# Fitting a minibinder to the helical face of a HIT family protein

The site on this HIT family protein from Eubacteriales posed a problem of mixed chemistry. Its helices presented hydrophobic and aromatic side chains among acids, amides and bases, so a binder had to cover greasy surface without stranding the polar groups beside it. The starting point was a 94-residue minibinder.

Target sequence: MTGGIILNCLYCEKGEKLESFTLKICELKTTILYLFKEQSYRGRVVLVLKRHAEELFELTRQEQEDFIADLCLVTKAASNLFAADKINCGMYGDTVKHLHVHVVPKKEGKLDWNGIPQMNPNQVYLTDEEYEEMIRAYRDYIASKQD

Starting binder sequence: MAKKSKKQKDLIRKQAIEVAKKHAKKFKKILEKKDEAIEDVTVIAPDDKNPDEEIEYDARIVAFKGPDGQEIAIIIVFDDGGIVIVTVPLGDLL

In silico complex, binder last:
Amino acid sequence: MTGGIILNCLYCEKGEKLESFTLKICELKTTILYLFKEQSYRGRVVLVLKRHAEELFELTRQEQEDFIADLCLVTKAASNLFAADKINCGMYGDTVKHLHVHVVPKKEGKLDWNGIPQMNPNQVYLTDEEYEEMIRAYRDYIASKQD
Amino acid sequence: MAKKSKKQKDLIRKQAIEVAKKHAKKFKKILEKKDEAIEDVTVIAPDDKNPDEEIEYDARIVAFKGPDGQEIAIIIVFDDGGIVIVTVPLGDLL
Repeated sequence: MTGGIILNCLYCEKGEKLESFTLKICELKTTILYLFKEQSYRGRVVLVLKRHAEELFELTRQEQEDFIADLCLVTKAASNLFAADKINCGMYGDTVKHLHVHVVPKKEGKLDWNGIPQMNPNQVYLTDEEYEEMIRAYRDYIASKQD
Repeated sequence: MAKKSKKQKDLIRKQAIEVAKKHAKKFKKILEKKDEAIEDVTVIAPDDKNPDEEIEYDARIVAFKGPDGQEIAIIIVFDDGGIVIVTVPLGDLL
């Protein structure tokens, strides 16, 4: 039964494992946007492909175009909303192979400027109200760019 | 804003709303030509512990038209990540 094998992917299952470290922001054309709960880099999000694919080269040409368009919108949102001096994008997956991108706003003079983002650097967690405000800001900005 | 008292957060929110309202007419004009307006500002609020003193909070304003075109959304984001969201009906900006 091939369906049970897919259920070992936390991004496909969308269950407690995913909810333990993310909060859903919105769905885009070919991706789902999640707020990363650890906020050492304020505004950090994870952009996740809707279907299970593991590498960019597995995508159709149209999916590649839609994925990059989604990423462009998200990086613009993160940059504008959090006054980033630079956005870092990290596409990993040694353990969780489902295609996803960490989008990390960075500011000169702040954590890891001229370095690369860490996964869980300072264990900064926000209040529920603070998360809700960030999610609403992303949702409203992204909605304003879509018809 | 995570370490600020509730009273200090409320004072900052009040001033941020006033800053947003003061800029709203300018943002309406910008948004007639662009799909967003961005401005870096300083929000000045009283110190809740020393009311004769003021504290400066650097912030960014990001403004855009709402989805039905009847309002302007104004998002104020502070350096510490605090967020204030203000919606201004276009009818109020004649």

Every structure and binding change below came from computational prediction, not measurement. Each mutant was built on the best design so far, called the reference, and compared with it. Target residues are labelled as such; all others belong to the binder.

## 1. E36R+I38D+R60N

On strand 1, E36 hydrogen-bonded to target N80 and Y141 and paired with target K145, while I38 rested on target N80. R60, on strand 2, lay against target A83.

Against the reference, the predicted result was far worse. No reliable pose emerged. Placing arginine beside a target lysine was a plausible cause, though any of the substitutions could have contributed.

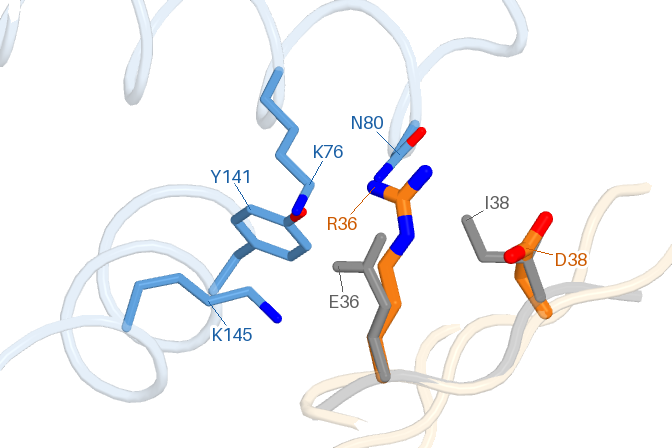
E36R and I38D overlaid on the earlier pose near target K76, N80, Y141 and K145, with old side chains gray, new ones orange and target residues blue. The close-ups each come from a single predicted structure, whose polar contacts are dashed; the text counts only contacts that most of the models share.

## 2. D35L+R60M+F64Y

Loop residue D35 made a backbone hydrogen bond to target K145, and R60 touched target A83. F64, on strand 2, covered target D140, Y141 and S144.

With these substitutions, the modelled interaction was severely undermined. The binder could not be placed with confidence. Two charges had been removed and a hydroxyl added at a packed position, and their effects were inseparable.

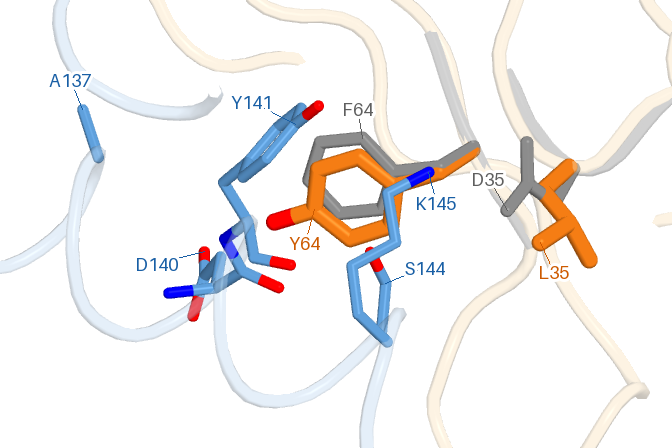
F64Y and D35L overlaid on the earlier pose beside target A137, D140, Y141, S144 and K145.

## 3. A2R+R60E+F64K

A2 only grazed target E130. R60 met target A83, and F64 lay across target D140, Y141 and S144.

According to the prediction, this mutant bound far worse than the reference, with no dependable pose. Reversing the charge at 60 or forcing lysine into an aromatic contact may have been costly.

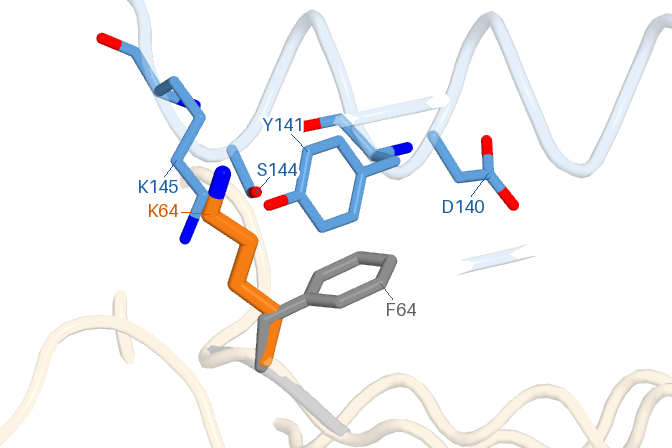
F64K overlaid on the earlier pose beside target D140, Y141, S144 and K145.

## 4. F64L+G66F

F64 sat on target D140, Y141 and S144, whereas G66, further along strand 2, had no stable contact.

The pair seemed to enhance predicted affinity and became the reference. L64 kept target Y141 and S144, while F66 covered target D140 and A143. P67 reached target D147, and R60 gained a hydrogen bond to the backbone of target N80. Spreading hydrophobic bulk over two positions probably covered more of the helix.

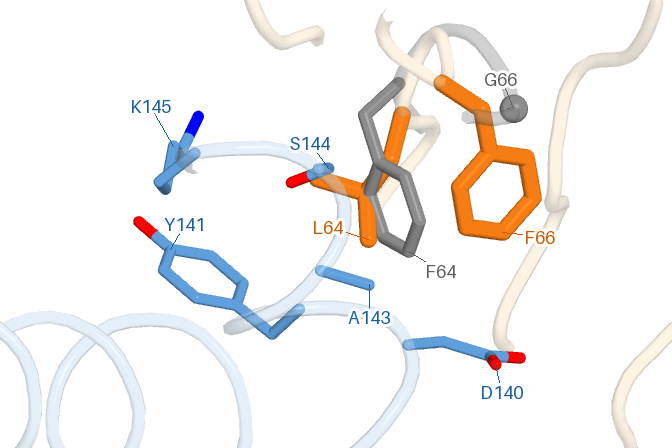
F64L and G66F beside target D140, Y141, A143, S144 and K145.

## 5. K9D+L64M+P67A

K9, on helix 1, formed a salt bridge with target E130. L64 contacted target Y141 and S144, and loop residue P67 touched target D147.

The substitutions sharply compromised predicted affinity, leaving no trustworthy pose. Aspartate at 9 would have faced another acid, and losing proline may have loosened the loop.

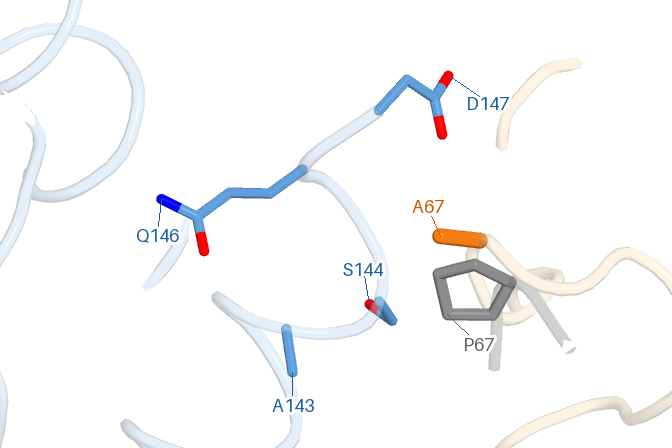
P67A near target A143, S144, Q146 and D147.

## 6. K3R+P67D+I85M

K3 brushed target T127, P67 leaned on target D147, and I85, on strand 4, contacted target R136 and A137.

The computed comparison with the reference came out worse. R3 found no lasting partner, and D67 sat close to target D147. M85 extended to target D140 and D79 paired with target K107, but I83 lost target F82. Repulsion between the aspartates may have outweighed the gains.

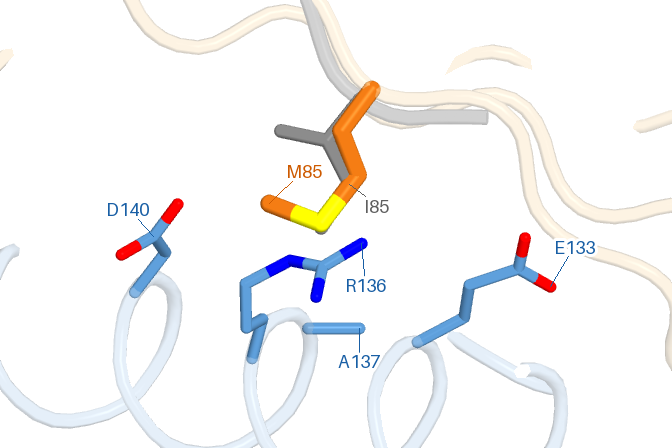
I85M beside target E133, R136, A137 and D140.

## 7. E36R+V77N

E36 bonded to target N80, Y141 and K145. V77, on strand 3, nestled against target L81 and F82.

Owing to this pair, the predicted interaction was greatly weakened, and the pose became uncertain. Both substitutions looked mismatched: a cation faced a lysine, and an amide faced hydrophobic surface.

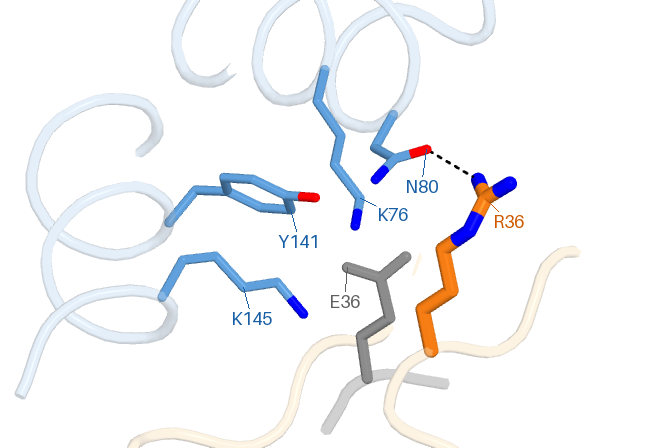
E36R near target K76, N80, Y141 and K145.

## 8. I38L+R60V

I38 rested on target N80, and R60 hydrogen-bonded to that residue's backbone while touching target A83.

This mutant was predicted to bind far worse than the reference and had no credible pose. Valine could supply neither arginine's reach nor its side-chain hydrogen bond, although leucine's different branching might also have mattered.

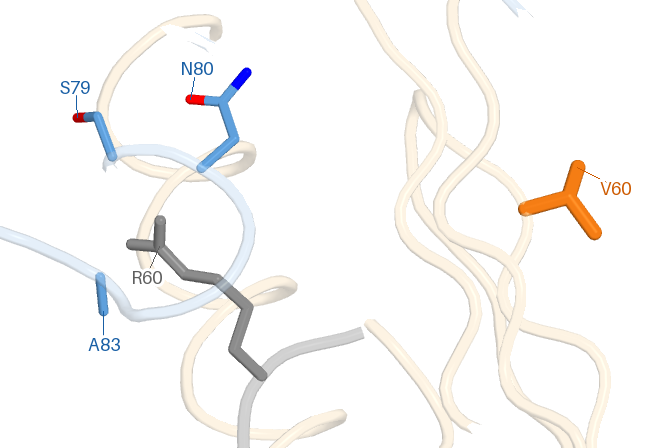
R60V overlaid on the earlier pose near target S79, N80 and A83.

## 9. R60V+D79S+G81A

R60 engaged target N80 and A83. In the loop after strand 3, D79 barely reached target K107, and G81 skimmed target R42 and M134.

The combination appeared to diminish modelled affinity greatly, without a settled pose. R60V recurring with different companions strengthened the suspicion that arginine mattered here, though alanine could also have strained the loop.

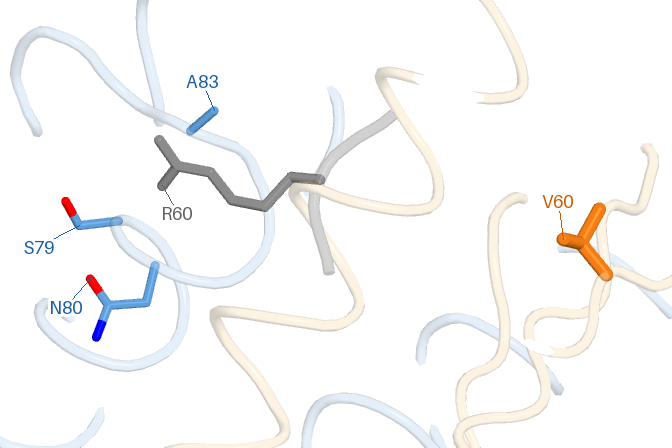
R60V overlaid on the earlier pose beside target S79, N80 and A83.

## 10. K9R+I76T+T87R

K9 paired with target E130. I76, on strand 3, had no persistent contact, and T87, on strand 4, just touched target R136.

These substitutions boosted predicted affinity and were carried forward. R87 formed a salt bridge with target D140, and F66 added target S144. Neither R9 nor T76 held a steady contact. The new ion pair was the likeliest explanation, but it was not tested alone.

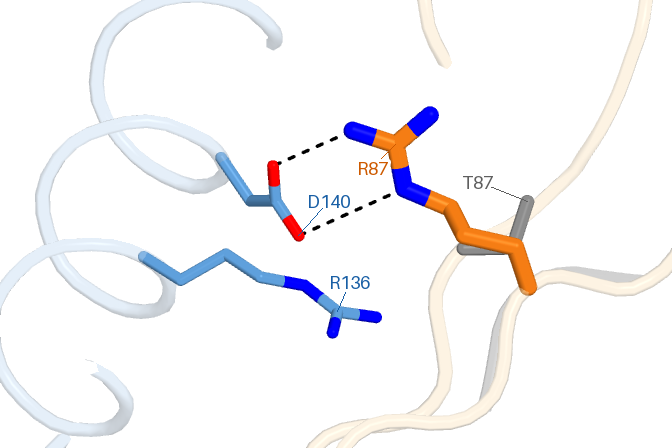
T87R beside target R136 and D140.

## 11. E36D+L64F+R87T

E36 engaged target N80, Y141 and K145; L64 contacted target D140, Y141 and S144; and R87 paired with target D140.

Relative to the reference, the prediction was far worse. D36 and F64 kept their predecessors' partners, but T87 gave up the salt bridge. R60 lost its bond to the backbone of target N80, and F66 left target A143 and S144, which P67 now touched. The lost polar links probably contributed.

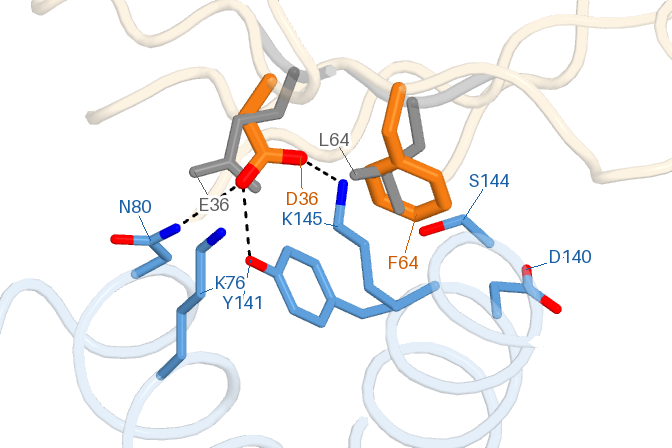
E36D and L64F near target K76, N80, D140, Y141, S144 and K145.

## 12. E36W+V62I+V77I

E36 held its polar network with target N80, Y141 and K145. V62, on strand 2, touched target L81 and Y141, while V77 met target L81 and F82.

With these changes, the computed interaction was badly undermined, and no convincing pose remained. Tryptophan removed the partner of target K145, and the larger side chains together may have crowded the interface.

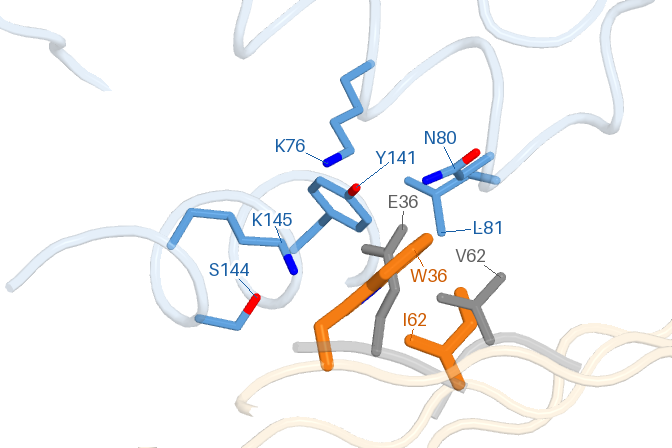
E36W and V62I overlaid on the earlier pose near target K76, N80, L81, Y141, S144 and K145.

## 13. L64F+F66M+I83V

L64 and F66 both touched target D140 and S144, with L64 also on target Y141 and F66 on target A143. I83, on strand 4, contacted target F82, E133, M134 and A137.

The mutant was predicted to bind about as well as the reference, which was retained. F64 preserved its contacts, M66 kept only target D140, and V83 only target E133 and M134. P67 packing on target A143 and S144, and D79 pairing with target K107, perhaps compensated. L64F was thus tolerable in this setting.

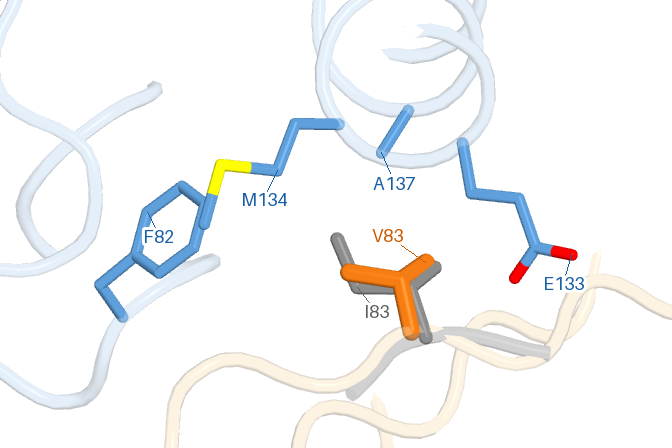
I83V beside target F82, E133, M134 and A137.

## 14. I44T+D58P

Neither I44, on strand 1, nor D58, on strand 2, had a regular target contact.

The pair seemed to leave predicted affinity intact and was not kept. T44 and P58 also stayed clear of the target, consistent with the lack of effect.

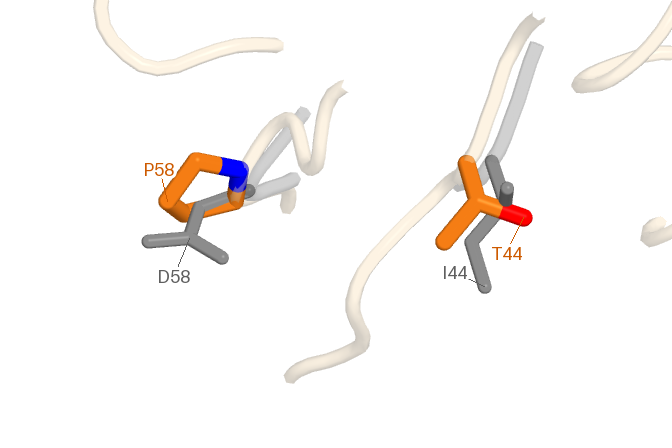
I44T and D58P, with no target residue close enough to be drawn.

## 15. E32K+D58P+D80E

E32, on helix 1, and D58 lacked stable target contacts. Loop residue D80 made a backbone hydrogen bond to target R42.

The substitutions greatly boosted predicted affinity, giving a new reference. K32 and P58 remained out of contact, and E80 kept the same bond, so local contacts did not explain the gain. Elsewhere, K3 reached target E130 and the backbone of target Y125, and R9 paired with target E129, while V62 left target L81. Strand 3 now presented I74, T76 and F78 to the hydrophobic patch. This suggested a rearrangement, attributable to no single substitution.

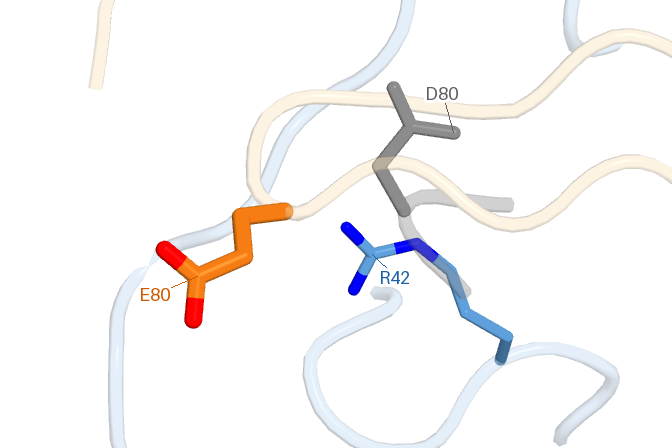
D80E beside target R42, with the old binder laid onto the new pose.

## 16. R9Q+E80K+I85R

R9 paired with target E129, E130 and E133, and E80 bonded to target R42. I85 lay among target F82, E133, M134 and A137.

The predicted outcome against the reference was worse. Q9 and K80 lost steady contact. R85 retained target F82 and A137 and bonded to the backbone of target L81, but released target E133 and M134. Weaker charge pairing and a cation in a greasy patch were plausible causes.

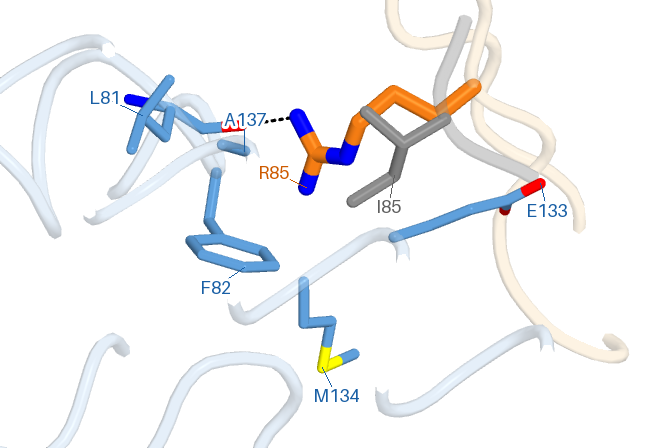
I85R beside target L81, F82, E133, M134 and A137.

## 17. R60W+P67R+E80D

R60 hydrogen-bonded to the backbones of target S79 and N80 and touched target A83. P67 rested on target S144, and E80 bonded to target R42.

Because of these substitutions, the modelled interaction was heavily undermined, with no reliable pose. Like every replacement tried at 60, tryptophan lacked the guanidinium that probably served those backbone carbonyls, though the loop changes shared suspicion.

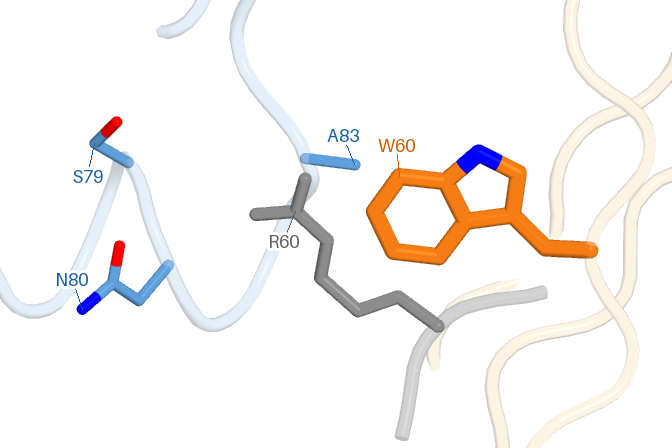
R60W overlaid on the earlier pose near target S79, N80 and A83.

## What the target favored

Mutant 15 was the best overall, with a confident modelled interface and far better predicted binding than the start. It carried K9R+E32K+D58P+F64L+G66F+I76T+D80E+T87R.

Final binder sequence: MAKKSKKQRDLIRKQAIEVAKKHAKKFKKILKKKDEAIEDVTVIAPDDKNPDEEIEYPARIVALKFPDGQEIAIITVFDEGGIVIVRVPLGDLL

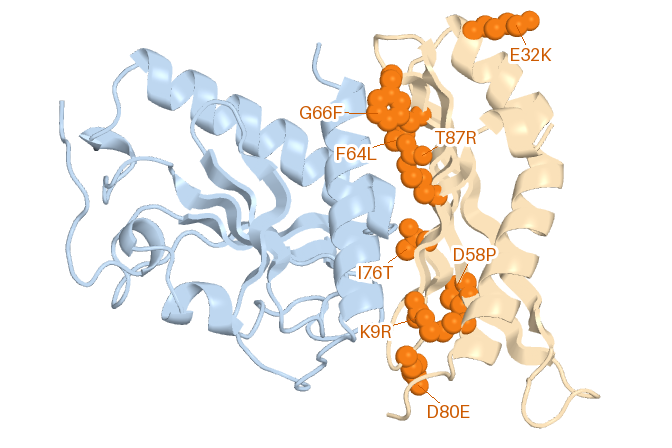
The final complex, with the target pale blue, the binder pale orange and side chains differing from the start as orange spheres.

The predictions favored a hydrophobic center with matched polar edges. I74, F78, I83 and I85 covered the patch formed by target L81, F82, M134 and A137, with T76 bonding to the backbone of target L81. V62, L64 and F66 extended the nonpolar cover over target Y141, A143 and S144, although methionine at 66 was tolerated in one combination.

At the edges, the predictions favored glutamate at 36 for target N80, Y141 and K145, and arginine at 60 for the backbone of target S79 and N80. Cations at 3, 9 and 13 complemented target E129, E130 and E133, arginine at 87 suited target D140, and the loop around 80 offered backbone bonds to target R42.

They disfavored replacing R60, cationic or bulky residues at 36, acids at 9 or 67, and charges at packing positions 64 and 85. Because substitutions always came in groups, each of these preferences remained an inference.